The target was a gingipain propeptide domain-containing protein from Pseudomonadota, possibly a single domain of it. Its binding site was a charged patch of β-strands and neighboring loops, and the binder was an antibody Fv.

Target sequence: MNRLLAASALLLGLAHAPYCSAEDLQKHPDVLSVEVRANGANRFDFDVTISSPYDTPQRYADGFRVSGTDGRNYGERKLLHDHATEQPFTRDLYDVDIPAGIRAVRVQARDQQYGYGGKTVEVALPGR

Starting design: VH: QITLKESGPTLVKPTQTLTLTCTVSGFSLTDYNVHWIRQPPGKALEWLGVIWTSGRTSYNAAFMSRLTITKDNSKNQVVLTMNNMDPVDTATYYCARRAGDRSPPGYWGQGTLVTVSS VL: DIQMTQSPSSLSASVGDRVTITCKASQDINGALAWYQQKPGKAPKLLIYDAYRRYTGVPDRFSGSGYGTDFTFTISSLQPEDIATYFCQQYKTRTLTFGQGTKLEIK

A model of the two together, with the target as the first chain:
């Protein structure tokens, strides 16, 4: 319980309260939740909630993707500006075509500088 | 800089087919979905359908039997075709695009009033 | 489809008044709600998205609140140029649906 925090990063941050170490900086957006709806004909609509509290106009979460457990990318959403004043935020990716053999997908967000990373969410496809 | 403009006939007779063209500028149809939305005089807006970046379409169930949306990415044109027009289809027809990354429509054409009467 | 019920259908107020318009969704839409201003003969203008966020360039007298099914739009101090019809729109699903509008007049 007392070790849930990343002890080295938080202890360094707390022990040196006047500054933030590089270990405390989030490098990738985190996907917090995914809502998915089936629309028939192997089509799905996603609403993806992302946390990138580090966002600035110069560096921000710039996308997310929906990938199958088979490793294939089924859809990507570009994000075109920072979300510094809109944290966390939800964006859609609709009408994604996902083949019948796929029962679940993973959603991962992208940082403009560091690429894809951070927390992912795996979600079951309704009706699969 | 981002513009959408509807063009086509302003008067059609009952049973005729309506064809409207939305010409876009300042963005690519490969990057943004385009919606068709109409507003009967004095009434609420009604979503008709969308053409996705892929070229696939989705339609409001109330209109899907007589509605077709197509596009030509190289011409920056999205075309609405609605068969079997009726006087209740009299409305201002809009094409629209989402507001930047935000989900709701935020760029609208000026609209074109289509009157259906004999 | 998700039905949007807006109230009141019309209202009359004086310059400087606080104006409140409500919108109710027939099912939970989380915060996926926009508010628009529409003047006669013009296309809708986006004011509020995600229930409470002001769109670019929108004056701070316009605000929104709510989550789930019940939403409120407020003009804190009515100005002469705010004469218009205001309506809500949900985008929780791909089928966009709109409130019937509130016609706002100035006494």
């Amino acid at each position: 319980m007392n070790r849930l925090l990343a002890a080295s990063a938080l202890l360094l941050g707390l022990a040196h309260a006047p500054y933030c170490s590089a270990e405390d900086l989030q490098k990738h957006p985190d996907v917090l939740s995914v809502e998915v709806r089936a629309n028939g004909a192997n089509r799905f609509d996603f609403d993806v909630t992302i946390s990138s509290p580090y966002d600035t106009p110069q560096r921000y979460a710039d996308g997310f993707r929906v990938s199958g457990t088979d490793g294939r990318n089924y859809g990507e959403r570009k994000l075109l500006h920072d979300h510094a004043t809109e944290q966390p935020f939800t964006r859609d990716l609709y009408d994604v075509d996902i083949p019948a053999g796929i029962r679940a997908v993973r959603v991962q967000a992208r940082d403009q500088q560091y690429g894809y990373g951070g927390k992912t969410v795996e979600v079951a496809l309704p009706g699969r | 800089q981002i513009t959408l403009k509807e063009s086509g006939p302003t008067l059609v007779k009952p049973t005729q087919t309506l064809t409207l063209t939305c010409t876009v500028s300042g963005f690519s149809l490969t990057d943004y979905n385009v919606h068709w939305i109409r507003q009967p005089p004095g009434k609420a807006l009604e979503w008709l359908g969308v053409i996705w970046t892929s070229g696939r379409t989705s339609y409001n169930a109330a209109f899907m039997s007589r509605l077709t949306i197509t596009k030509d990415n190289s011409k920056n044109q999205v075309v609405l075709t609605m068969n079997n027009m009726d006087p209740v289809d009299t409305a201002t027809y809009y094409c629209a695009r989402r507001a930047g990354d935000r989900s709701p429509p935020g760029y609208w054409g000026q609209g074109t009033l289509v009157t259906v009467s004999s | 489809d998700i039905q949007m019920t807006q109230s009141p259908s019309s209202l009359s107020a004086s310059v400087g008044d606080r104006v409140t318009i409500t919108c109710k969704a027939s099912q939970d839409i989380n915060g996926a709600l926009a508010w628009y201003q529409q003047k006669p003969g013009k296309a809708p203008k986006l004011l509020i998205y995600d229930a409470y966020r002001r769109y670019t360039g929108v004056p701070d007298r316009f605000s929104g609140s709510g989550y789930g099914t019940d939403f409120t739009f407020t003009i804190s101090s009515l100005q002469p140029e705010d004469i218009a019809t205001y309506f809500c729109q949900q985008y929780k699903t791909r089928t966009l649906t709109f409130g019937q509008g509130t016609k706002l007049e100035i006494k």

The structures were modelled rather than measured, so every effect on binding should be read as a prediction. Numbering runs sequentially along each chain, and binder residues are marked VH or VL.

The target's strands presented acidic E35, D45, D92 and D95 among R37, R43, R77, R91 and Y94, while its loops supplied L80, H81, T85 and E86. At the start, VH W52, VH R56 and VL R94 gathered around target Y94 and D95. CDR-H3 reached target R77, H81 and D92, and VL Y49 and VL R53 met target E86.

## Design 1: VH R102L

With VH R102L in CDR-H3, predicted affinity increased. The arginine had hydrogen-bonded to target H81, whereas leucine only grazed target R77, R91 and D92. New contacts hardly explained the gain, but removing a positive charge near two target arginines may have eased repulsion. This became the working design.

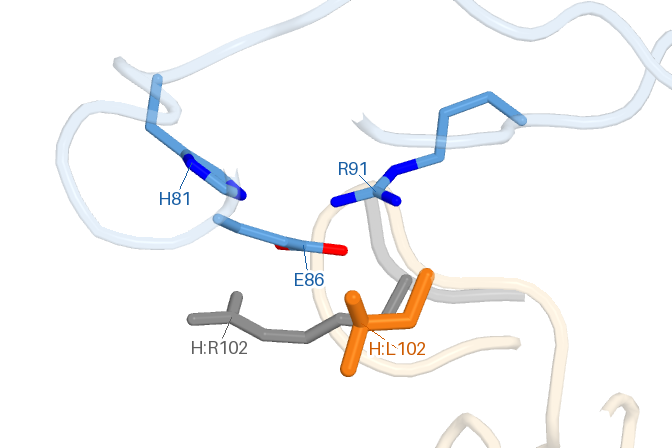
VH R102L, with the old side chain in gray, the new one in orange, and target H81, E86 and R91 in blue. Dashes in these pictures mark polar contacts in a single prediction; the description keeps to bonds found in a majority of the models.

## Design 2: VH S103D + VL A32R + VL R53N

The modelled interface improved with VH S103D + VL A32R + VL R53N. VH S103 in CDR-H3 had hydrogen-bonded to target D92. Aspartate formed a salt bridge with target R77, packed against target R91 and D92, and bonded to the latter's backbone despite their shared charge.

In CDR-L1, VL R32 reached target T90 and hydrogen-bonded to its backbone, where alanine had made no lasting contact. In CDR-L2, VL N53 merely brushed target T85 and E86, giving up arginine's packing on the glutamate. VL Y91 also gained a backbone hydrogen bond to target Y94. No swap could be credited alone, and all three were carried into the working design.

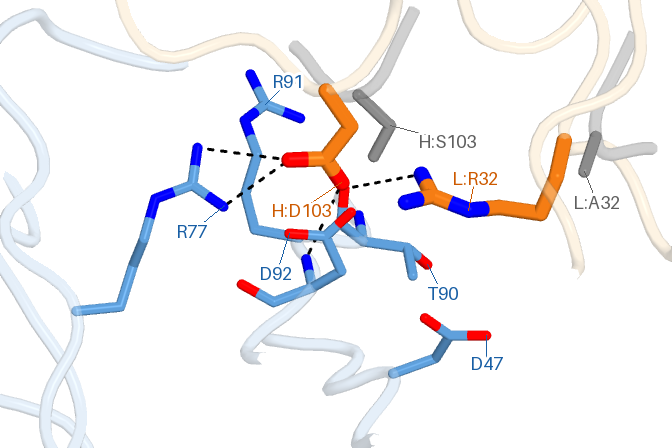
VH S103D + VL A32R beside target R77, T90, R91 and D92.

## Design 3: VH W52Y

Predicted affinity fell sharply with VH W52Y in CDR-H2. Tryptophan had rested against target Y94 and D95, and with tyrosine the antibody could not be placed reliably. The smaller ring probably could not replace the broad indole surface. The working design kept its tryptophan.

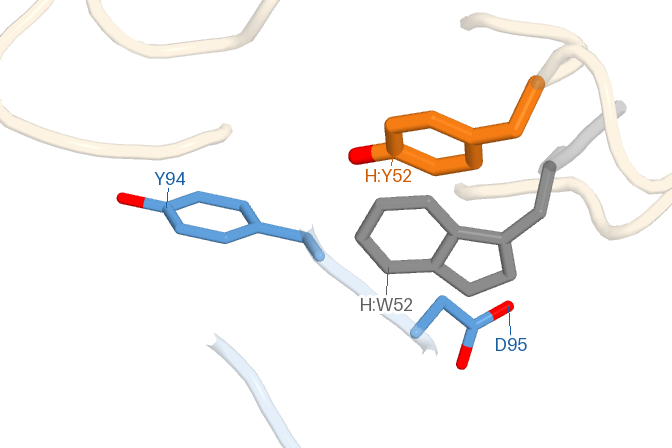
VH W52Y beside target Y94 and D95.

## Design 4: VH W52Y + VH R98K + VL N53R

VH W52Y + VH R98K + VL N53R was predicted to impair binding severely and was dropped. VH R98 in CDR-H3 had packed against target R77 despite their like charges, while the VL swap restored the starting arginine. No dependable pose emerged, and the tryptophan swap alone could have accounted for that.

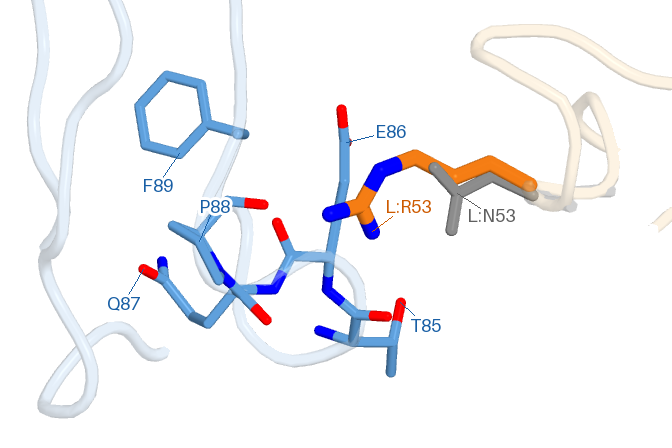
VL N53R near target T85 and E86, with the variant laid onto the earlier design's pose.

## Design 5: VH L102Q + VL R32A + VL N53R

Predicted binding was much weaker after VH L102Q + VL R32A + VL N53R. In the working design, the backbone of VH L102 hydrogen-bonded to target R77, a bond glutamine could in principle keep. Alanine, however, lacked the reach of VL R32 toward target T90. That loss was a plausible cause, but the new pose was too uncertain to tell, and the swaps were discarded.

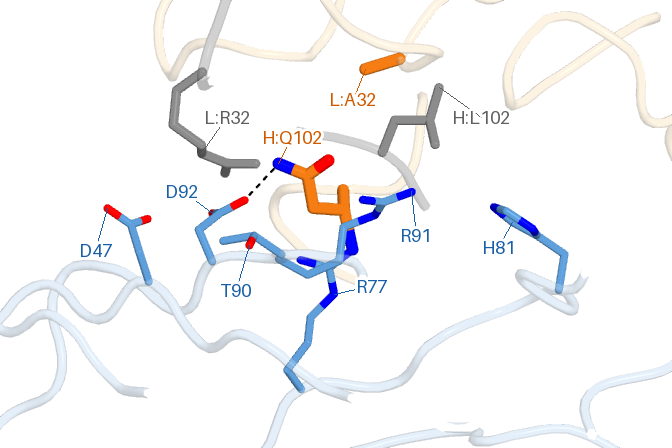
VH L102Q + VL R32A near target R77, T90 and R91.

## Design 6: VH R98G + VH L102Y + VH D103N

The CDR-H3 swaps VH R98G + VH L102Y + VH D103N made the modelled interface deteriorate greatly. All three positions had engaged target R77. Now VH G98 made no stable contact, VH Y102 leaned on target R91, and neutral VH N103 hydrogen-bonded to target D92 without the salt bridge. Contacts gained elsewhere, including VH Y32 against target L80, apparently could not offset the release of target R77. The working design stood.

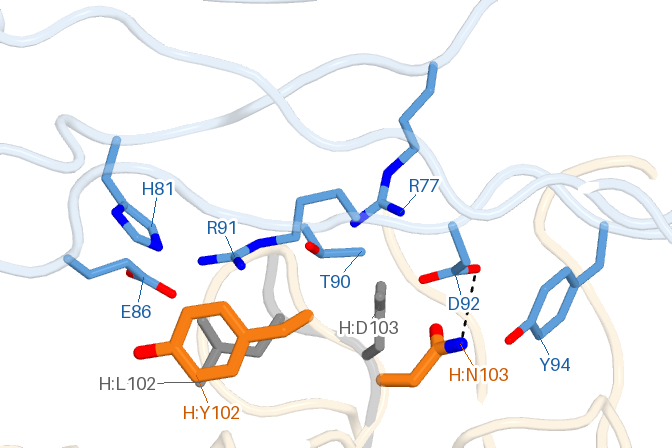
VH D103N + VH L102Y near target R77, R91 and D92.

## Design 7: VH W52Y + VH R98K + VH D101G

With VH W52Y + VH R98K + VH D101G, predicted affinity decreased steeply. VH D101 in CDR-H3 had made backbone hydrogen bonds to target R77 and R91 and lain against target L79, L80 and H81. Glycine may have loosened this loop, but there was no trustworthy pose, and the damaging tryptophan swap was also present. Nothing was carried forward.

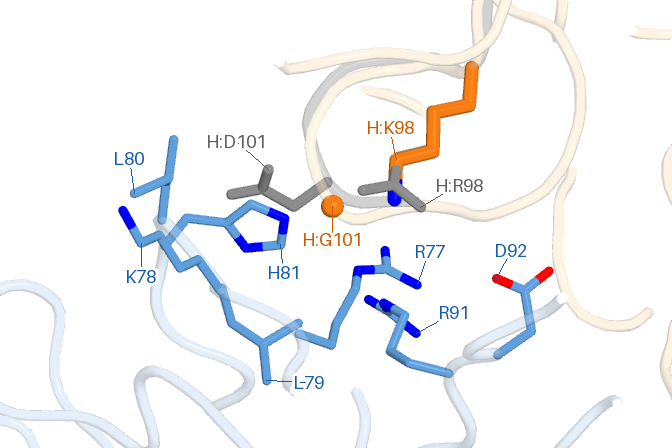
VH D101G + VH R98K near target R77, L80 and H81, overlaid on the earlier design's pose.

## Design 8: VL Y49R + VL N53Y + VL R94H

VL Y49R + VL N53Y + VL R94H gave far weaker predicted binding and was set aside. Framework residue VL Y49 had hydrogen-bonded to target E86, and VL R94 in CDR-L3 had formed salt bridges with target D45 and D95. Histidine, shorter and mostly neutral, seemed a poor partner for that acidic pair, although no reliable complex was available to show it.

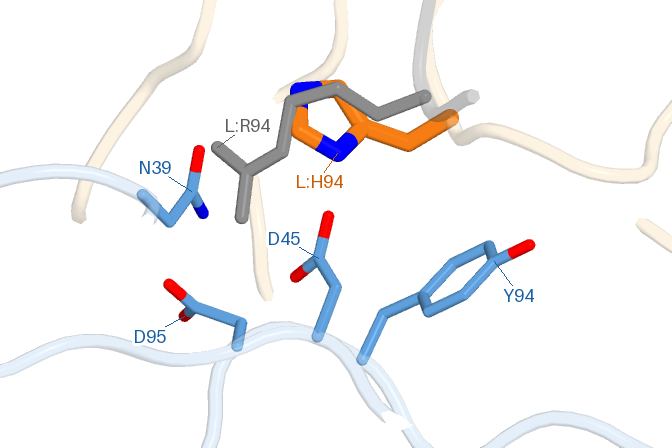
VL R94H beside target N39, D45, Y94 and D95.

## Design 9: VH D103T + VL D50N + VL Y91W

After VH D103T + VL D50N + VL Y91W, predicted affinity fell a long way. Neutralizing VL D50 in CDR-L2 might have eased repulsion from target E86, but threonine removed the charge paired with target R77. Tryptophan also added bulk in CDR-L3, where the backbone had bonded to target Y94. The binding mode was unresolved, and the working design was unchanged.

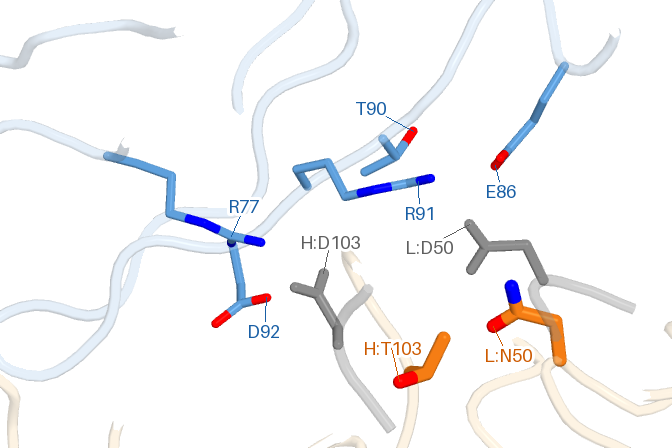
VH D103T + VL D50N near target R77, E86 and D92.

## Design 10: VH D103Y + VL R32S + VL T93E

The swaps VH D103Y + VL R32S + VL T93E were predicted to impair binding greatly and were not kept. They removed the side chains that held target R77 and T90, and put an acid in CDR-L3 where threonine had skimmed target R37 and Y94. Without a credible pose, their effects could not be separated.

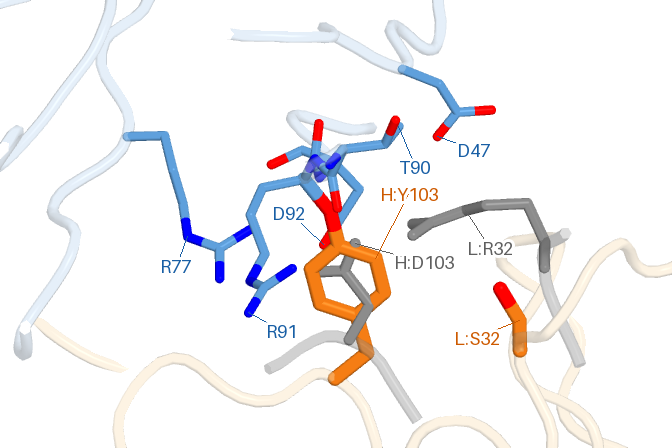
VH D103Y + VL R32S near target R77, T90 and D92.

## Design 11: VH R56Y + VH D101Q + VL R32M

Predicted binding was far weaker for VH R56Y + VH D101Q + VL R32M. VH R56 in CDR-H2 had formed a salt bridge with target D95, which tyrosine could not reproduce. Methionine lacked arginine's donors for the target T90 backbone, and glutamine may have fitted poorly beside target L80. The antibody's placement was uncertain, and the working design stayed.

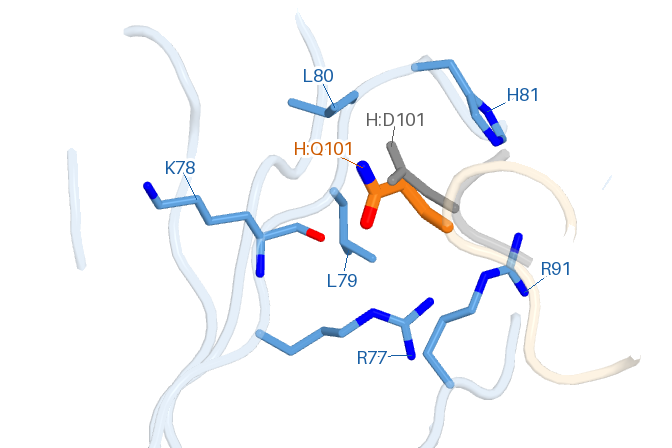
VH D101Q near target L79, L80 and H81, overlaid on the earlier design's pose.

## Design 12: VH S54R + VH D101T + VL R32G

VH S54R + VH D101T + VL R32G brought a large decrease in predicted affinity and was discarded. VH S54 in CDR-H2 had lightly touched target D95, so arginine looked chemically reasonable there. Any benefit may have been outweighed by disturbing the contacts at target L80 and T90, though no pose was firm enough to check.

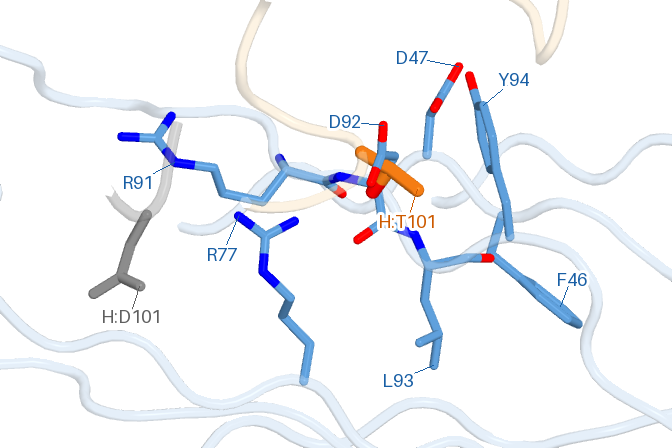
VH D101T near target R77, R91 and D92, overlaid on the earlier design's pose.

## Design 13: VH D101A + VH D103E + VL N53F

Predicted affinity fell heavily with VH D101A + VH D103E + VL N53F. Alanine could not make the hydrogen bond from VH D101 to the target L80 backbone. Glutamate kept the charge that had faced target R77 but on a longer arm, and phenylalanine put a nonpolar ring at a position near target E86. No convincing complex identified the cause, and the swaps were dropped.

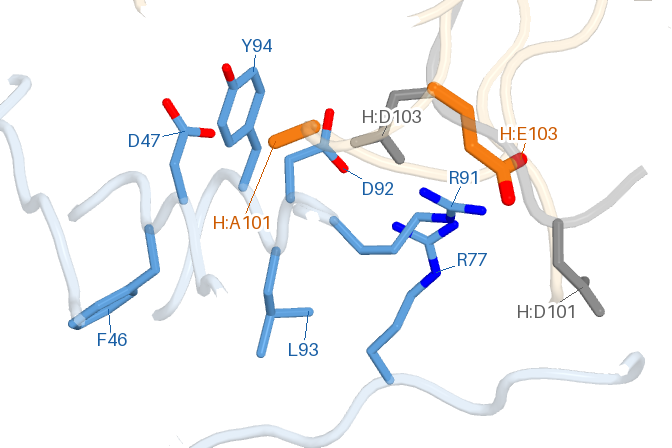
VH D101A + VH D103E near target R77, R91 and D92, overlaid on the earlier design's pose.

## Design 14: VH W52Y + VH L102Q + VL N53R

The modelled interface deteriorated badly with VH W52Y + VH L102Q + VL N53R. VH Y52 still packed against target D95 but no longer against target Y94, consistent with a need for the larger ring. VH Q102 lay against target D92 instead of bonding to target R77, and VL R53 found no steady partner. Elsewhere, VL R32 released target T90 and VL R94 lost its salt bridge to target D95, suggesting a wider shift. The working design was retained.

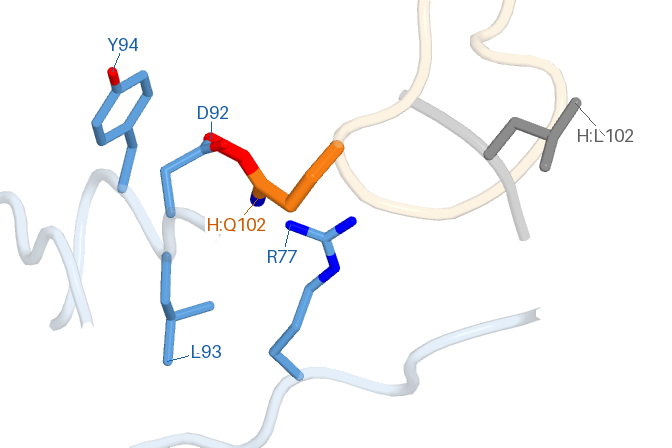
VH L102Q near target R77, D92 and Y94, with the old binder laid onto the new pose.

## Design 15: VH D101W + VL R32Y + VL K92Y

With the aromatic swaps VH D101W + VL R32Y + VL K92Y, predicted binding was much weaker. VL K92 in CDR-L3 had formed a salt bridge with target E35 and backbone hydrogen bonds to target R37 and Y94. Replacing three charged contact residues with bulky rings probably cost both polar bonds and fit, but the pose remained undetermined. None was adopted.

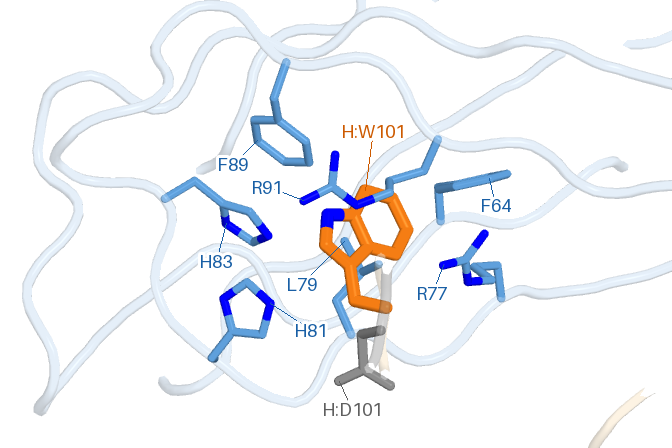
VH D101W near target R77, L79, H81 and R91, overlaid on the earlier design's pose.

## Design 16: VL D50Y + VL T93M + VL R94S

Predicted affinity decreased greatly after VL D50Y + VL T93M + VL R94S. VL Y50 packed against target T90, and VL M93 only grazed target R37. VL S94 kept contact with target Y94 but lost the hydrogen bond to target N39 and the salt bridges to target D45 and D95, plausibly the main cost. VL R32 also left target T90 for a salt bridge with target D92. The working design remained in place.

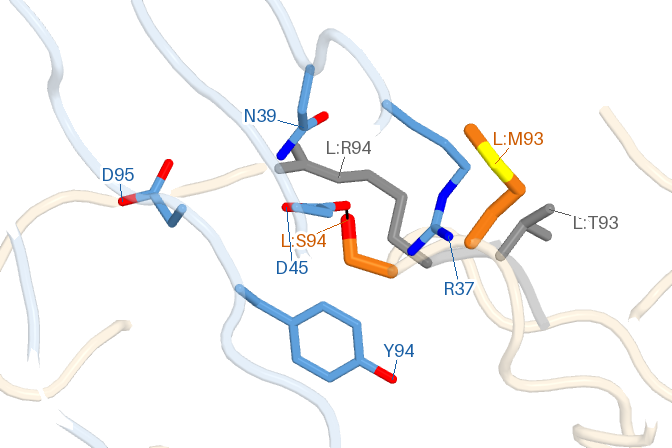
VL R94S + VL T93M beside target R37, N39, D45, Y94 and D95.

## Design 17: VH D103G

VH D103G alone was predicted to impair binding severely and was not kept. Glycine retained only a faint touch on target D92, losing the salt bridge to target R77, the packing and the hydrogen bond. VL R32 also stopped packing against target T90. This isolated the value of the aspartate, although glycine's flexibility may have added to the loss.

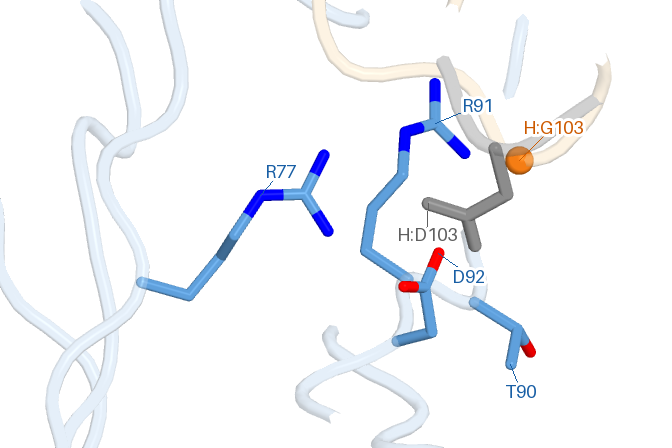
VH D103G beside target R77, T90, R91 and D92.

## What the predictions favored

Design 2 was the best overall. It carried VH R102L + VH S103D + VL A32R + VL R53N, with a confidently modelled interface and much stronger predicted binding than the start.

Final design: VH: QITLKESGPTLVKPTQTLTLTCTVSGFSLTDYNVHWIRQPPGKALEWLGVIWTSGRTSYNAAFMSRLTITKDNSKNQVVLTMNNMDPVDTATYYCARRAGDLDPPGYWGQGTLVTVSS VL: DIQMTQSPSSLSASVGDRVTITCKASQDINGRLAWYQQKPGKAPKLLIYDAYNRYTGVPDRFSGSGYGTDFTFTISSLQPEDIATYFCQQYKTRTLTFGQGTKLEIK

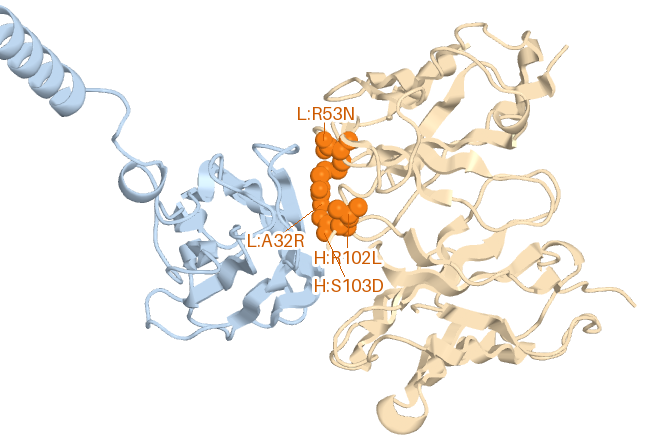
The final complex, with the target in pale blue, the binder in pale orange, and side chains changed from the start as orange spheres.

The predictions favored an acidic CDR-H3 facing target R77 and R91, with aspartate at VH 103 and leucine rather than arginine at VH 102. They also favored the broad ring of VH W52 against target Y94 and D95. Single swaps supported each of these choices.

Evidence for the rest came from contacts and combined swaps and was less direct. It favored a short acid at VH 101 beside target L80, arginine at VL 32 reaching target T90, and tyrosine at VL 49 against target E86. Long basic side chains suited the acidic strands: VH R56 for target D95, VL R94 for target D45 and D95, and VL K92 for target E35.

The changes to avoid were shrinking the tryptophan, stripping the side chain from VH D103, and combinations that replaced VH D101 or traded established salt bridges for neutral side chains.